# Side-chain swaps in a minibinder against MoaE

The starting design is an 85-residue, strand-rich minibinder that sits against strands, loops and helices of the molybdenum cofactor biosynthesis protein MoaE from Aphanocapsa feldmannii. All structures here are models, so read every effect on binding as a prediction, not a measurement.

Target: MQPPSRLDLDLALCDRPFAPYPLLAQWSGGDWAAEAHFIGRMRGVGERGQDLQALEVEHYPGMTERMLEALAREEAARCGARRILLRHCVGQVAPGEAIVLLAVAAERRGQAIETCRRLLERLKHDAPFWKKEVGPAGQHWVRTNSGYEPSSGPLAPL

Starting design: GVEEVRVQPDPDQDDPLPVTATVLSVDGDTFTLRVKLADDPSDEDAEEIDAVAEYPFPADDGGMWFHLKVTYRGQRYNVFGKVRD

Here is the predicted structure of the unmutated complex.
């Protein structure tokens, strides 16, 4: 008999703007002593310094939710997370609006922080999102997962 | 057959080396795919790569979704798609 899963996963894609803090307020607390939270928001200025009007987030319908769930469960098992709240936008996002909300609860701070860090890297590198910046100067797809070197893989040991 | 193949980064993006992916064959027992990545999909000399799918996922319509991580000309690409019998 395999032990039952202990992960409480609350995951959704959002095709409308969502508010991170009310979601966190409802989710936060409970039996676990450590939490880590991350909010990613759309910038008003693109990677080349241009003004932005929107970020368009395409994804692979049907696959995306299954992939995000698998990534979350894998990293939680690896790092010891007990609860995860994950929200990710799809469709159009305006400057200042949330792109992603990730919250992780665990018994210990290292488990919560490491799960949060690793899962964000997995979302950047393994999730089927395609992001296009839109502004008065034109449109272009976000070419790479910024700030990550390809030779080091999705995650490096701490 | 194979359908709905998309590459990350998208080949329509401006500055990157845009590539397309063509799945040439699937070994259903190991879910290993033979894939051609190319700047020009008609390039007959393009390199063919064998890759094992990440987390194949059943689709509601009886097909299987797949995720491949492949390296082409020193860059990493994700290939997403669906296999249908």
């Amino acid at each position: 008999m395999q032990p039952p899963s202990r992960l409480d996963l609350d995951l959704a894609l959002c095709d409308r703007p969502f508010a991170p803090y009310p979601l966190l307020a409802q989710w936060s607390g409970g039996d676990w002593a450590a939490e880590a939270h991350f909010i990613g928001r759309m910038r008003g200025v693109g990677e080349r310094g241009q003004d932005l009007q929107a970020l368009e987030v395409e994804h692979y319908p049907g696959m995306t939710e299954r992939m995000l769930e698998a990534l979350a469960r894998e990293e939680a098992a690896r790092c010891g997370a007990r609860r995860i709240l994950l929200r990710h936008c799809v469709g159009q996002v305006a400057p200042g609006e949330a792109i992603v909300l990730l919250a992780v609860a665990a018994e210990r701070r290292g488990q919560a922080i490491e799960t949060c860090r690793r899962l964000l890297e997995r979302l950047k590198h393994d999730a089927p999102f395609w992001k296009k910046e839109v502004g008065p100067a034109g449109q272009h797809w976000v070419r790479t997962n910024s700030g990550y070197e390809p030779s080091s893989g999705p995650l490096a040991p701490l | 057959g194979v359908e709905e193949v998309r590459v990350q980064p998208d080949p329509d993006q401006d500055d990157p080396l845009p590539v397309t992916a063509t799945v040439l064959s699937v070994d259903g027992d190991t879910f290993t795919l033979r894939v051609k990545l190319a700047d020009d999909p008609s390039d007959e000399d393009a390199e063919e790569i064998d890759a094992v799918a990440e987390y194949p996922f059943p689709a509601d319509d009886g097909g299987m979704w797949f995720h491949l991580k492949v390296t082409y000309r020193g860059q990493r690409y994700n290939v997403f798609g669906k296999v249908r019998d």

The binder's second strand, carrying Arg6, Val7 and Gln8, runs beside target Trp130. Binder Tyr55, Phe57, Trp65 and Phe80 cover a largely hydrophobic surface that includes target Tyr60, Met63 and Met67. Salt bridges join binder Arg6, Asp15 and Lys69 to target Glu58, Arg143 and Asp126, respectively.

Each mutant is built on and compared with the baseline, the best design so far. Swaps always refer to binder residues.

## Glu3Asp + Phe80Leu

Binder Glu3 only brushes target Tyr60, while Phe80 rests against target Tyr60, Met63, Pro128 and Trp130. The predicted change in binding is a large decrease.

Both new residues keep the old partners, though the binder loses touch with target Arg143. Leucine may fill the aromatic pocket less well, but the contacts do not clearly explain the drop.

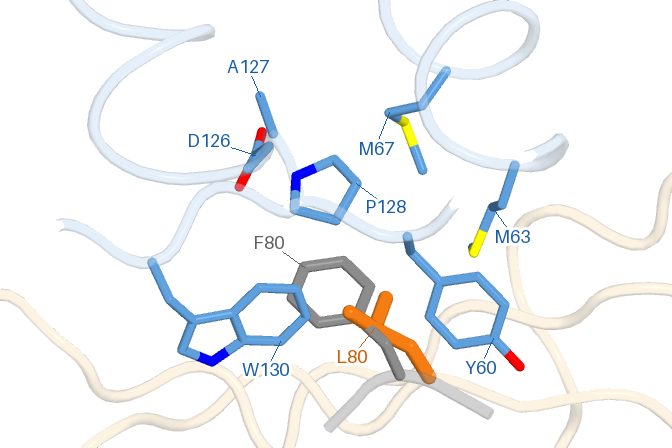
Phe80Leu among target Tyr60, Met63, Pro128 and Trp130, with the old side chain gray, the new one orange and target residues blue. Throughout, dashed lines are the polar contacts of just the one model drawn; some don't hold up in repeat predictions, and the text doesn't count them.

## Arg6Phe + Lys69Pro + Lys82Asp

Binder Arg6 pairs with target Glu58 and leans on Trp130, Lys69 pairs with target Asp126, and Lys82 grazes target Tyr60. Following these swaps, the target is predicted to be bound far worse than by the baseline.

No reliable pose emerges. Plausibly, removing positive charges opposite acidic residues hurts, and proline may also disrupt its strand.

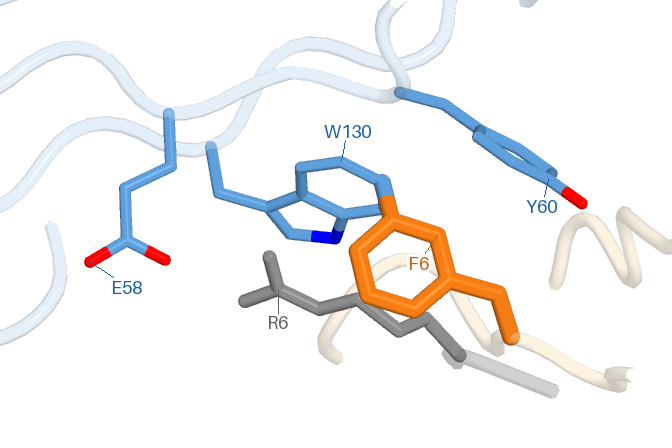
Arg6Phe with target Glu58, Tyr60 and Trp130.

## Glu4Asp + Val7Ala + Asn78Glu

Binder Glu4 and Val7 hydrogen-bond through their backbones to target Tyr60 and Trp130, respectively, and Asn78 bonds to the backbone of target His125. Should these swaps be made, recognition is expected to deteriorate sharply.

The mutant cannot be placed with confidence. Alanine favors strands less than valine does, and glutamate could be repelled by target Asp126, but neither cause is isolated.

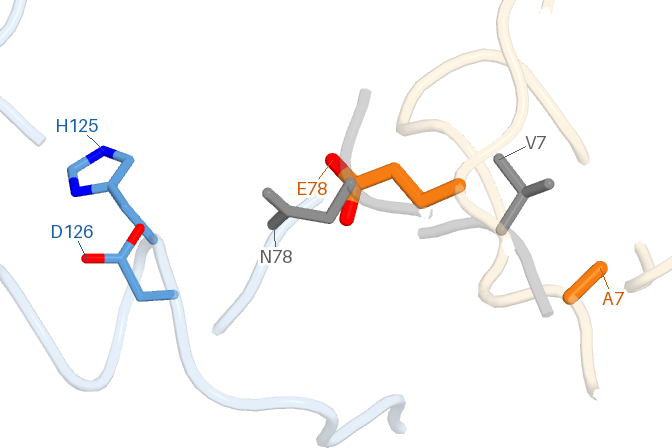
Asn78Glu and Val7Ala, with target His125 and Asp126.

## Gln8Leu + Gln13Ala

Binder Gln8 hydrogen-bonds to the backbone of target Ala127 and Phe129 and lies against Trp130. Gln13 just reaches target Arg143. As a result of the swaps, computed affinity decreases.

Leu8 still touches target Trp130, but its side chain cannot hydrogen-bond, which is a likely cost. Ala13 has no lasting partner, and the contacts with target Arg143 disappear.

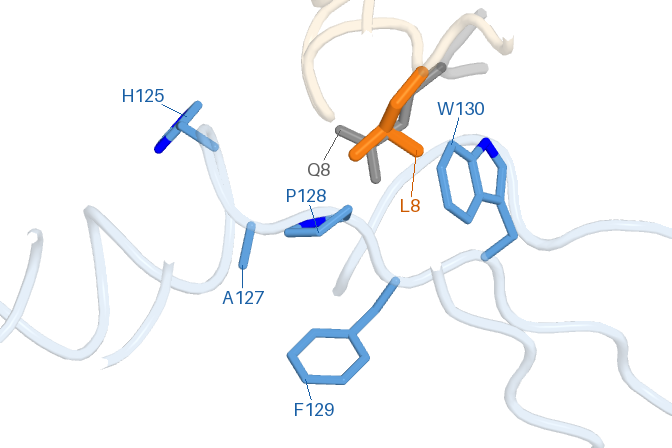
Gln8Leu beside target Ala127, Phe129 and Trp130.

## Arg6Ala + Asp10Ser

Binder Arg6 engages target Glu58 and Trp130, whereas Asp10 has no regular partner. The modelled effect on binding is a steep fall.

Ala6 scarcely reaches target Trp130, and Ser10 stays unengaged. The binder shifts, gaining contacts through Pro9 and Pro11 but losing the bond from Glu4 to target Tyr60. Giving up both charge and bulk at position 6 probably loosens this edge.

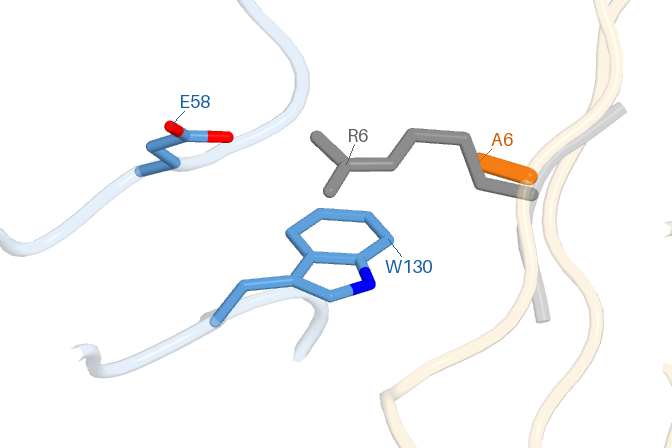
Arg6Ala with target Glu58 and Trp130.

## Arg6Met + Asp15Asn + Phe80Tyr

Binder Arg6 and Asp15 form salt bridges with target Glu58 and Arg143, and Phe80 occupies the pocket by target Pro128. After these swaps, MoaE is predicted to be held less well than by the baseline.

Met6 lies against target Tyr60 and Trp130, Asn15 disengages, and Tyr80 adds a hydrogen bond to the backbone of target Asp126. The pose moves, and binder Tyr55 loses its bond to target Glu74. The added bond apparently fails to cover the losses.

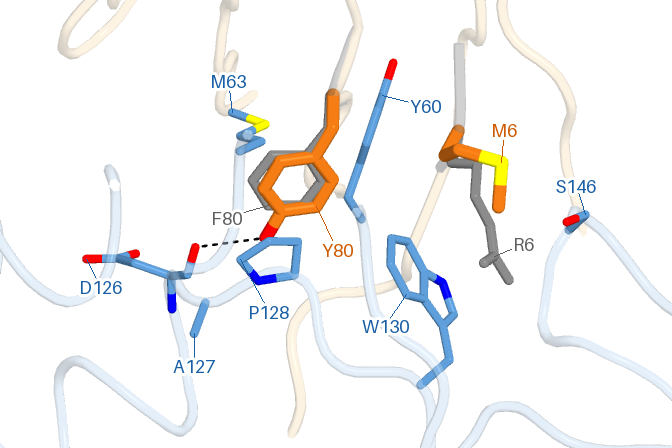
Phe80Tyr and Arg6Met near target Tyr60, Asp126 and Trp130, with the old binder laid onto the new pose.

## Arg6Leu + Gln8Lys

Binder Arg6 and Gln8 both touch target Trp130, the former also pairing with Glu58 and the latter bonding to the target backbone. With these swaps, recognition should continue about unaltered, according to the model.

Leu6 nestles against target Tyr60, Trp130 and Pro157, while Lys8 bonds to the backbone of target Lys124 and Ala127. The salt bridges to target Glu58 and Arg143 both vanish, so neither seems indispensable, perhaps because the new contacts compensate.

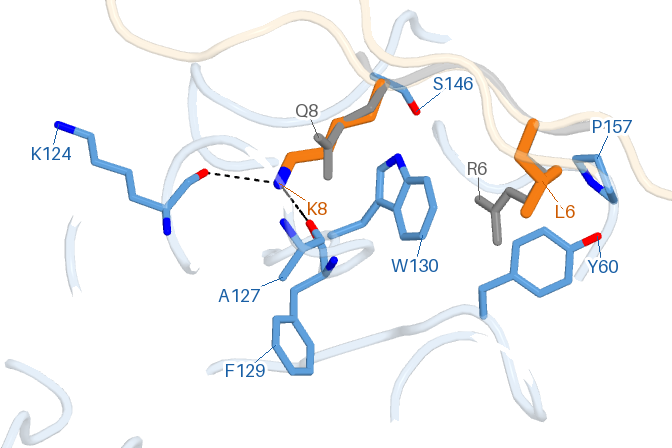
Gln8Lys and Arg6Leu near target Tyr60, Lys124, Ala127 and Trp130, with the old binder laid onto the new pose.

## Arg6Phe + Arg76Lys

Binder Arg6 spans target Glu58 and Trp130, and Arg76 lightly touches target Gly153 and Pro154. Predicted affinity drops greatly as a result of this pair.

There is no trustworthy pose. Because the other swap is conservative and peripheral, suspicion falls on Phe6, whose rigid ring may not fit where leucine does.

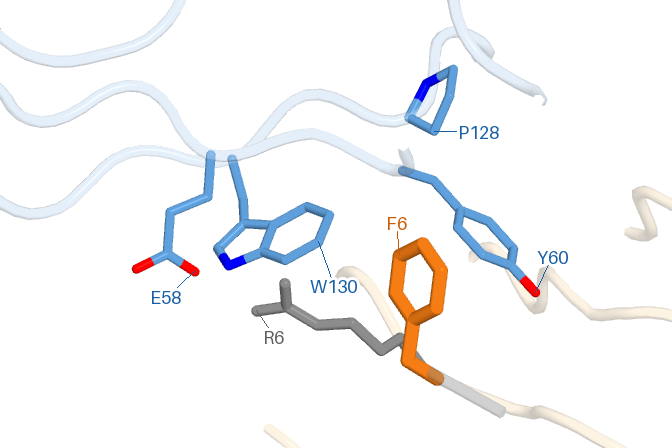
Arg6Phe near target Glu58, Tyr60, Pro128 and Trp130.

## Trp65Phe + His67Pro

Binder Trp65 covers target Tyr60, Gly62 and Met63, while His67 meets target Met67 and Asp126. The computed change in binding is an increase, and this mutant becomes the baseline.

Phe65 keeps the same partners, Pro67 touches only target Met67, and binder Lys82 gains a backbone bond to target Tyr60. The smaller ring may let the binder settle closer, although the two swaps cannot be separated.

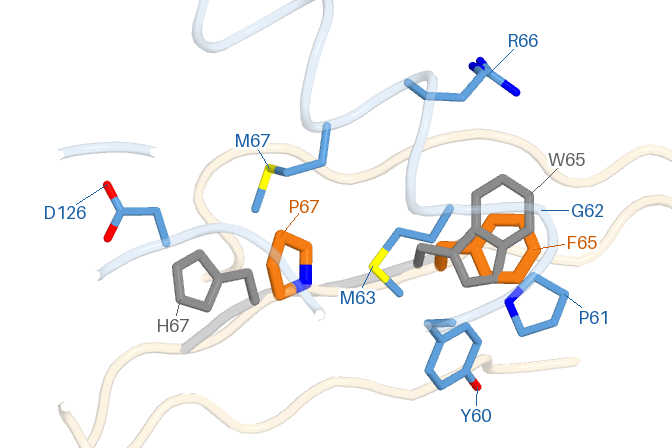
Trp65Phe and His67Pro with target Tyr60, Gly62, Met63, Met67 and Asp126.

## Glu4Thr + Phe65Gln + Pro67Trp

Binder Glu4 bonds to and touches target Tyr60, Phe65 covers target Tyr60, Gly62 and Met63, and Pro67 meets target Met67. Following these swaps, the target is expected to be bound much more weakly than by the baseline.

The model finds no convincing placement. Polar glutamine probably suits the hydrophobic patch poorly, and tryptophan may crowd position 67.

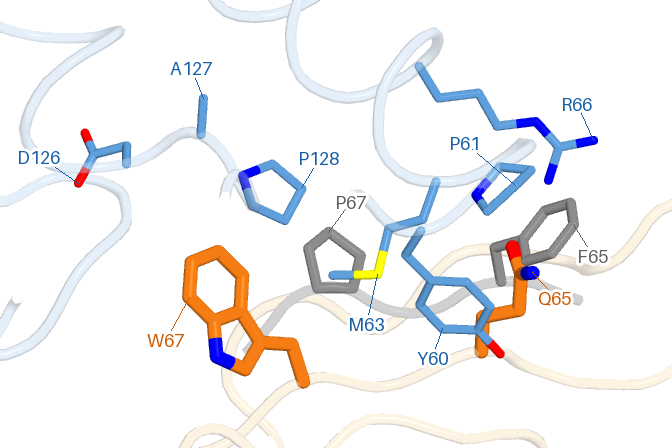
Phe65Gln and Pro67Trp near target Tyr60, Met63, Arg66 and Asp126.

## Phe65Ile + Phe66Leu + Asn78Ser

Binder Phe65 lies over target Tyr60, Gly62 and Met63, Phe66 skims target Met63, and Asn78 bonds to the backbone of target His125. Should all three change, predicted recognition deteriorates severely.

Ile65 misses target Gly62 and Leu66 disengages, while Ser78 keeps the old bond and adds one to target Asp126. The binder shifts, losing the bond from Glu4 to target Tyr60 and the contacts of Pro11 with target Lys124 and His125. Position 65 may need a flat ring as well as hydrophobicity.

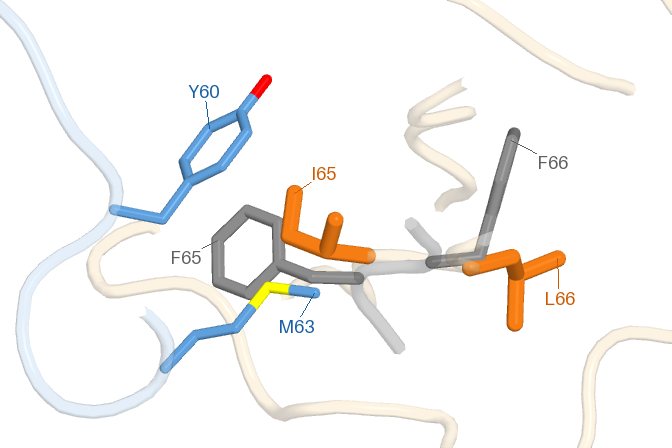
Phe65Ile and Phe66Leu by target Tyr60 and Met63, with the old binder laid onto the new pose.

## Arg6Phe + Pro67His + Gly81Ile

Binder Arg6 contacts target Glu58 and Trp130, Pro67 contacts target Met67, and Gly81 sits just within reach of target Tyr60 and Met63. As a result of the swaps, modelled affinity falls sharply.

The pose is too uncertain to interpret. Phe6 is again suspect, though never tested alone, and isoleucine may need room that glycine does not.

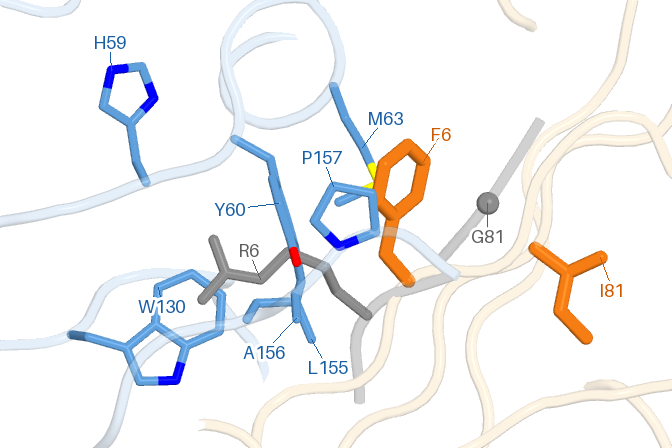
Arg6Phe and Gly81Ile near target Tyr60, Met63 and Trp130.

## Arg6Leu + Tyr55Ala

Binder Arg6 pairs with target Glu58 and touches Trp130, and Tyr55 rests on target Met67 and Ala70. The predicted change in binding is a decrease.

Leu6 contacts target Tyr60 and Trp130, Ala55 leaves the helix, and binder Lys82 loses its bond to target Tyr60. Leu6 is tolerated alongside Lys8, so uncompensated loss of packing at position 55 is a plausible, unproven cause.

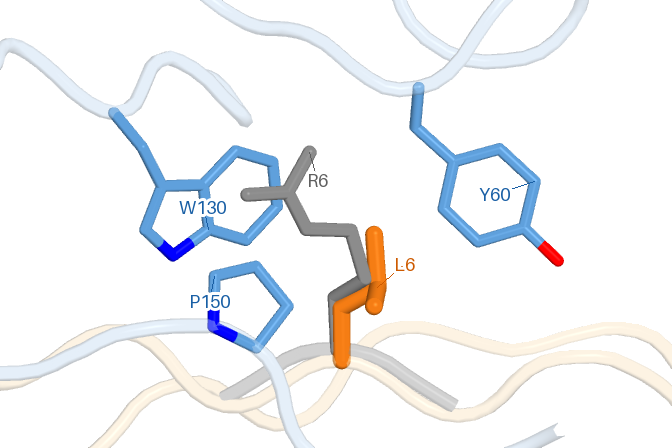
Arg6Leu beside target Tyr60, Trp130 and Pro150, with the old binder laid onto the new pose.

## Tyr55Asp + Phe57Tyr

Both binder rings lie on a target helix, Tyr55 against Met67 and Ala70, and Phe57 against Met63, Arg66 and Met67. After the swaps, MoaE is predicted to be bound about as well as by the baseline, which stays in place.

Asp55 sits near the like-charged target Glu74, while Tyr57 touches target Arg66, Met67 and Ala70. Tyr57 may take over some of the lost packing; in any case, a ring at position 55 appears dispensable here.

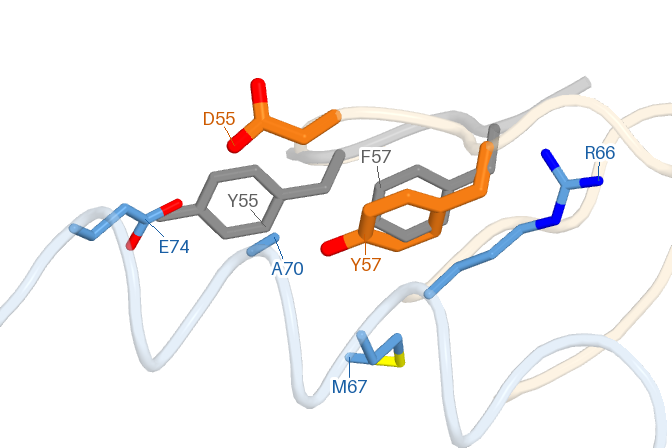
Phe57Tyr and Tyr55Asp along target Arg66, Met67, Ala70 and Glu74, with the old binder laid onto the new pose.

## Gln8Arg + Pro56Val + Pro67His

Binder Gln8 bonds to the backbone of target Ala127 and Phe129 and touches Trp130. Pro56 has no stable partner, and Pro67 meets target Met67. With these swaps made, recognition is expected to improve, and the mutant becomes the baseline.

Arg8 keeps the old contacts and adds the backbone of target His125. His67 regains target Asp126, and Val56 remains unengaged. Binder Tyr55 gains contact with target Glu74, while Asp12 releases target His125. Arginine's reach to backbone carbonyls may help, as may removing prolines from strands, but no swap alone can take the credit.

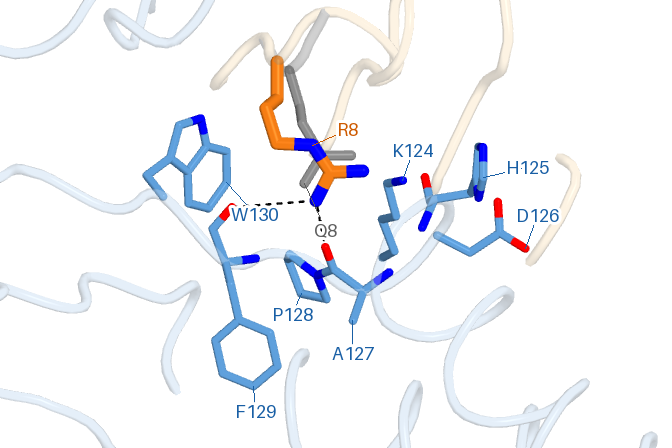
Gln8Arg with target His125, Ala127, Phe129 and Trp130, with the old binder laid onto the new pose.

## Ser25His + Pro58Phe

Binder Ser25 makes no persistent contact, and Pro58 bonds through its backbone to target Arg66. Computed affinity roughly holds as a result of these swaps, and they are not kept.

His25 remains unengaged and Phe58 preserves the bond, as one might expect when the backbone does the work.

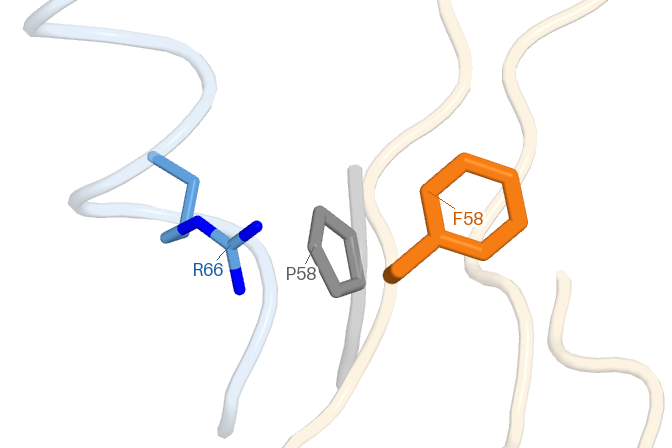
Pro58Phe beside target Arg66.

## The best design and what MoaE asks for

The best design is the Gln8Arg + Pro56Val + Pro67His mutant. With His67 restored, it differs from the start by Gln8Arg + Pro56Val + Trp65Phe. Its interface is modelled with confidence, and it is predicted to bind far better than the starting design.

Final design: GVEEVRVRPDPDQDDPLPVTATVLSVDGDTFTLRVKLADDPSDEDAEEIDAVAEYVFPADDGGMFFHLKVTYRGQRYNVFGKVRD

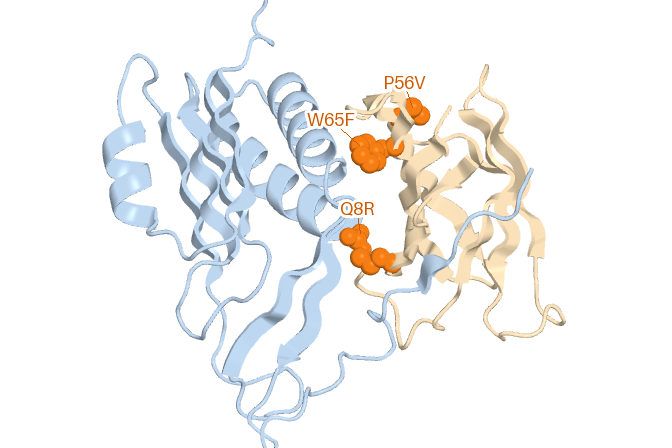
The whole final complex, with the target pale blue, the binder pale orange and side chains that differ from the start as orange spheres.

The predictions favor aromatic cover for target Tyr60, Met63 and Met67, supplied by phenylalanines at binder positions 57, 65 and 80. Binder Tyr55 extends it to target Ala70 and Glu74, though it can be replaced when position 57 is tyrosine.

Beside target Trp130, they favor keeping Val7 with its backbone bond, a long hydrogen-bond donor such as arginine at position 8, and arginine at position 6, where leucine can be tolerated. Around target His125 and Asp126, the best design retains His67, Lys69 and Asn78. Contact with target Arg143 appears optional.

Since the swaps come in groups, the warnings are inferences. The predictions argue against phenylalanine or alanine at binder position 6, leucine at 8, non-aromatic residues at 65 and 80, and changes at 69 or 78 that remove a positive charge or add a negative one near target Asp126.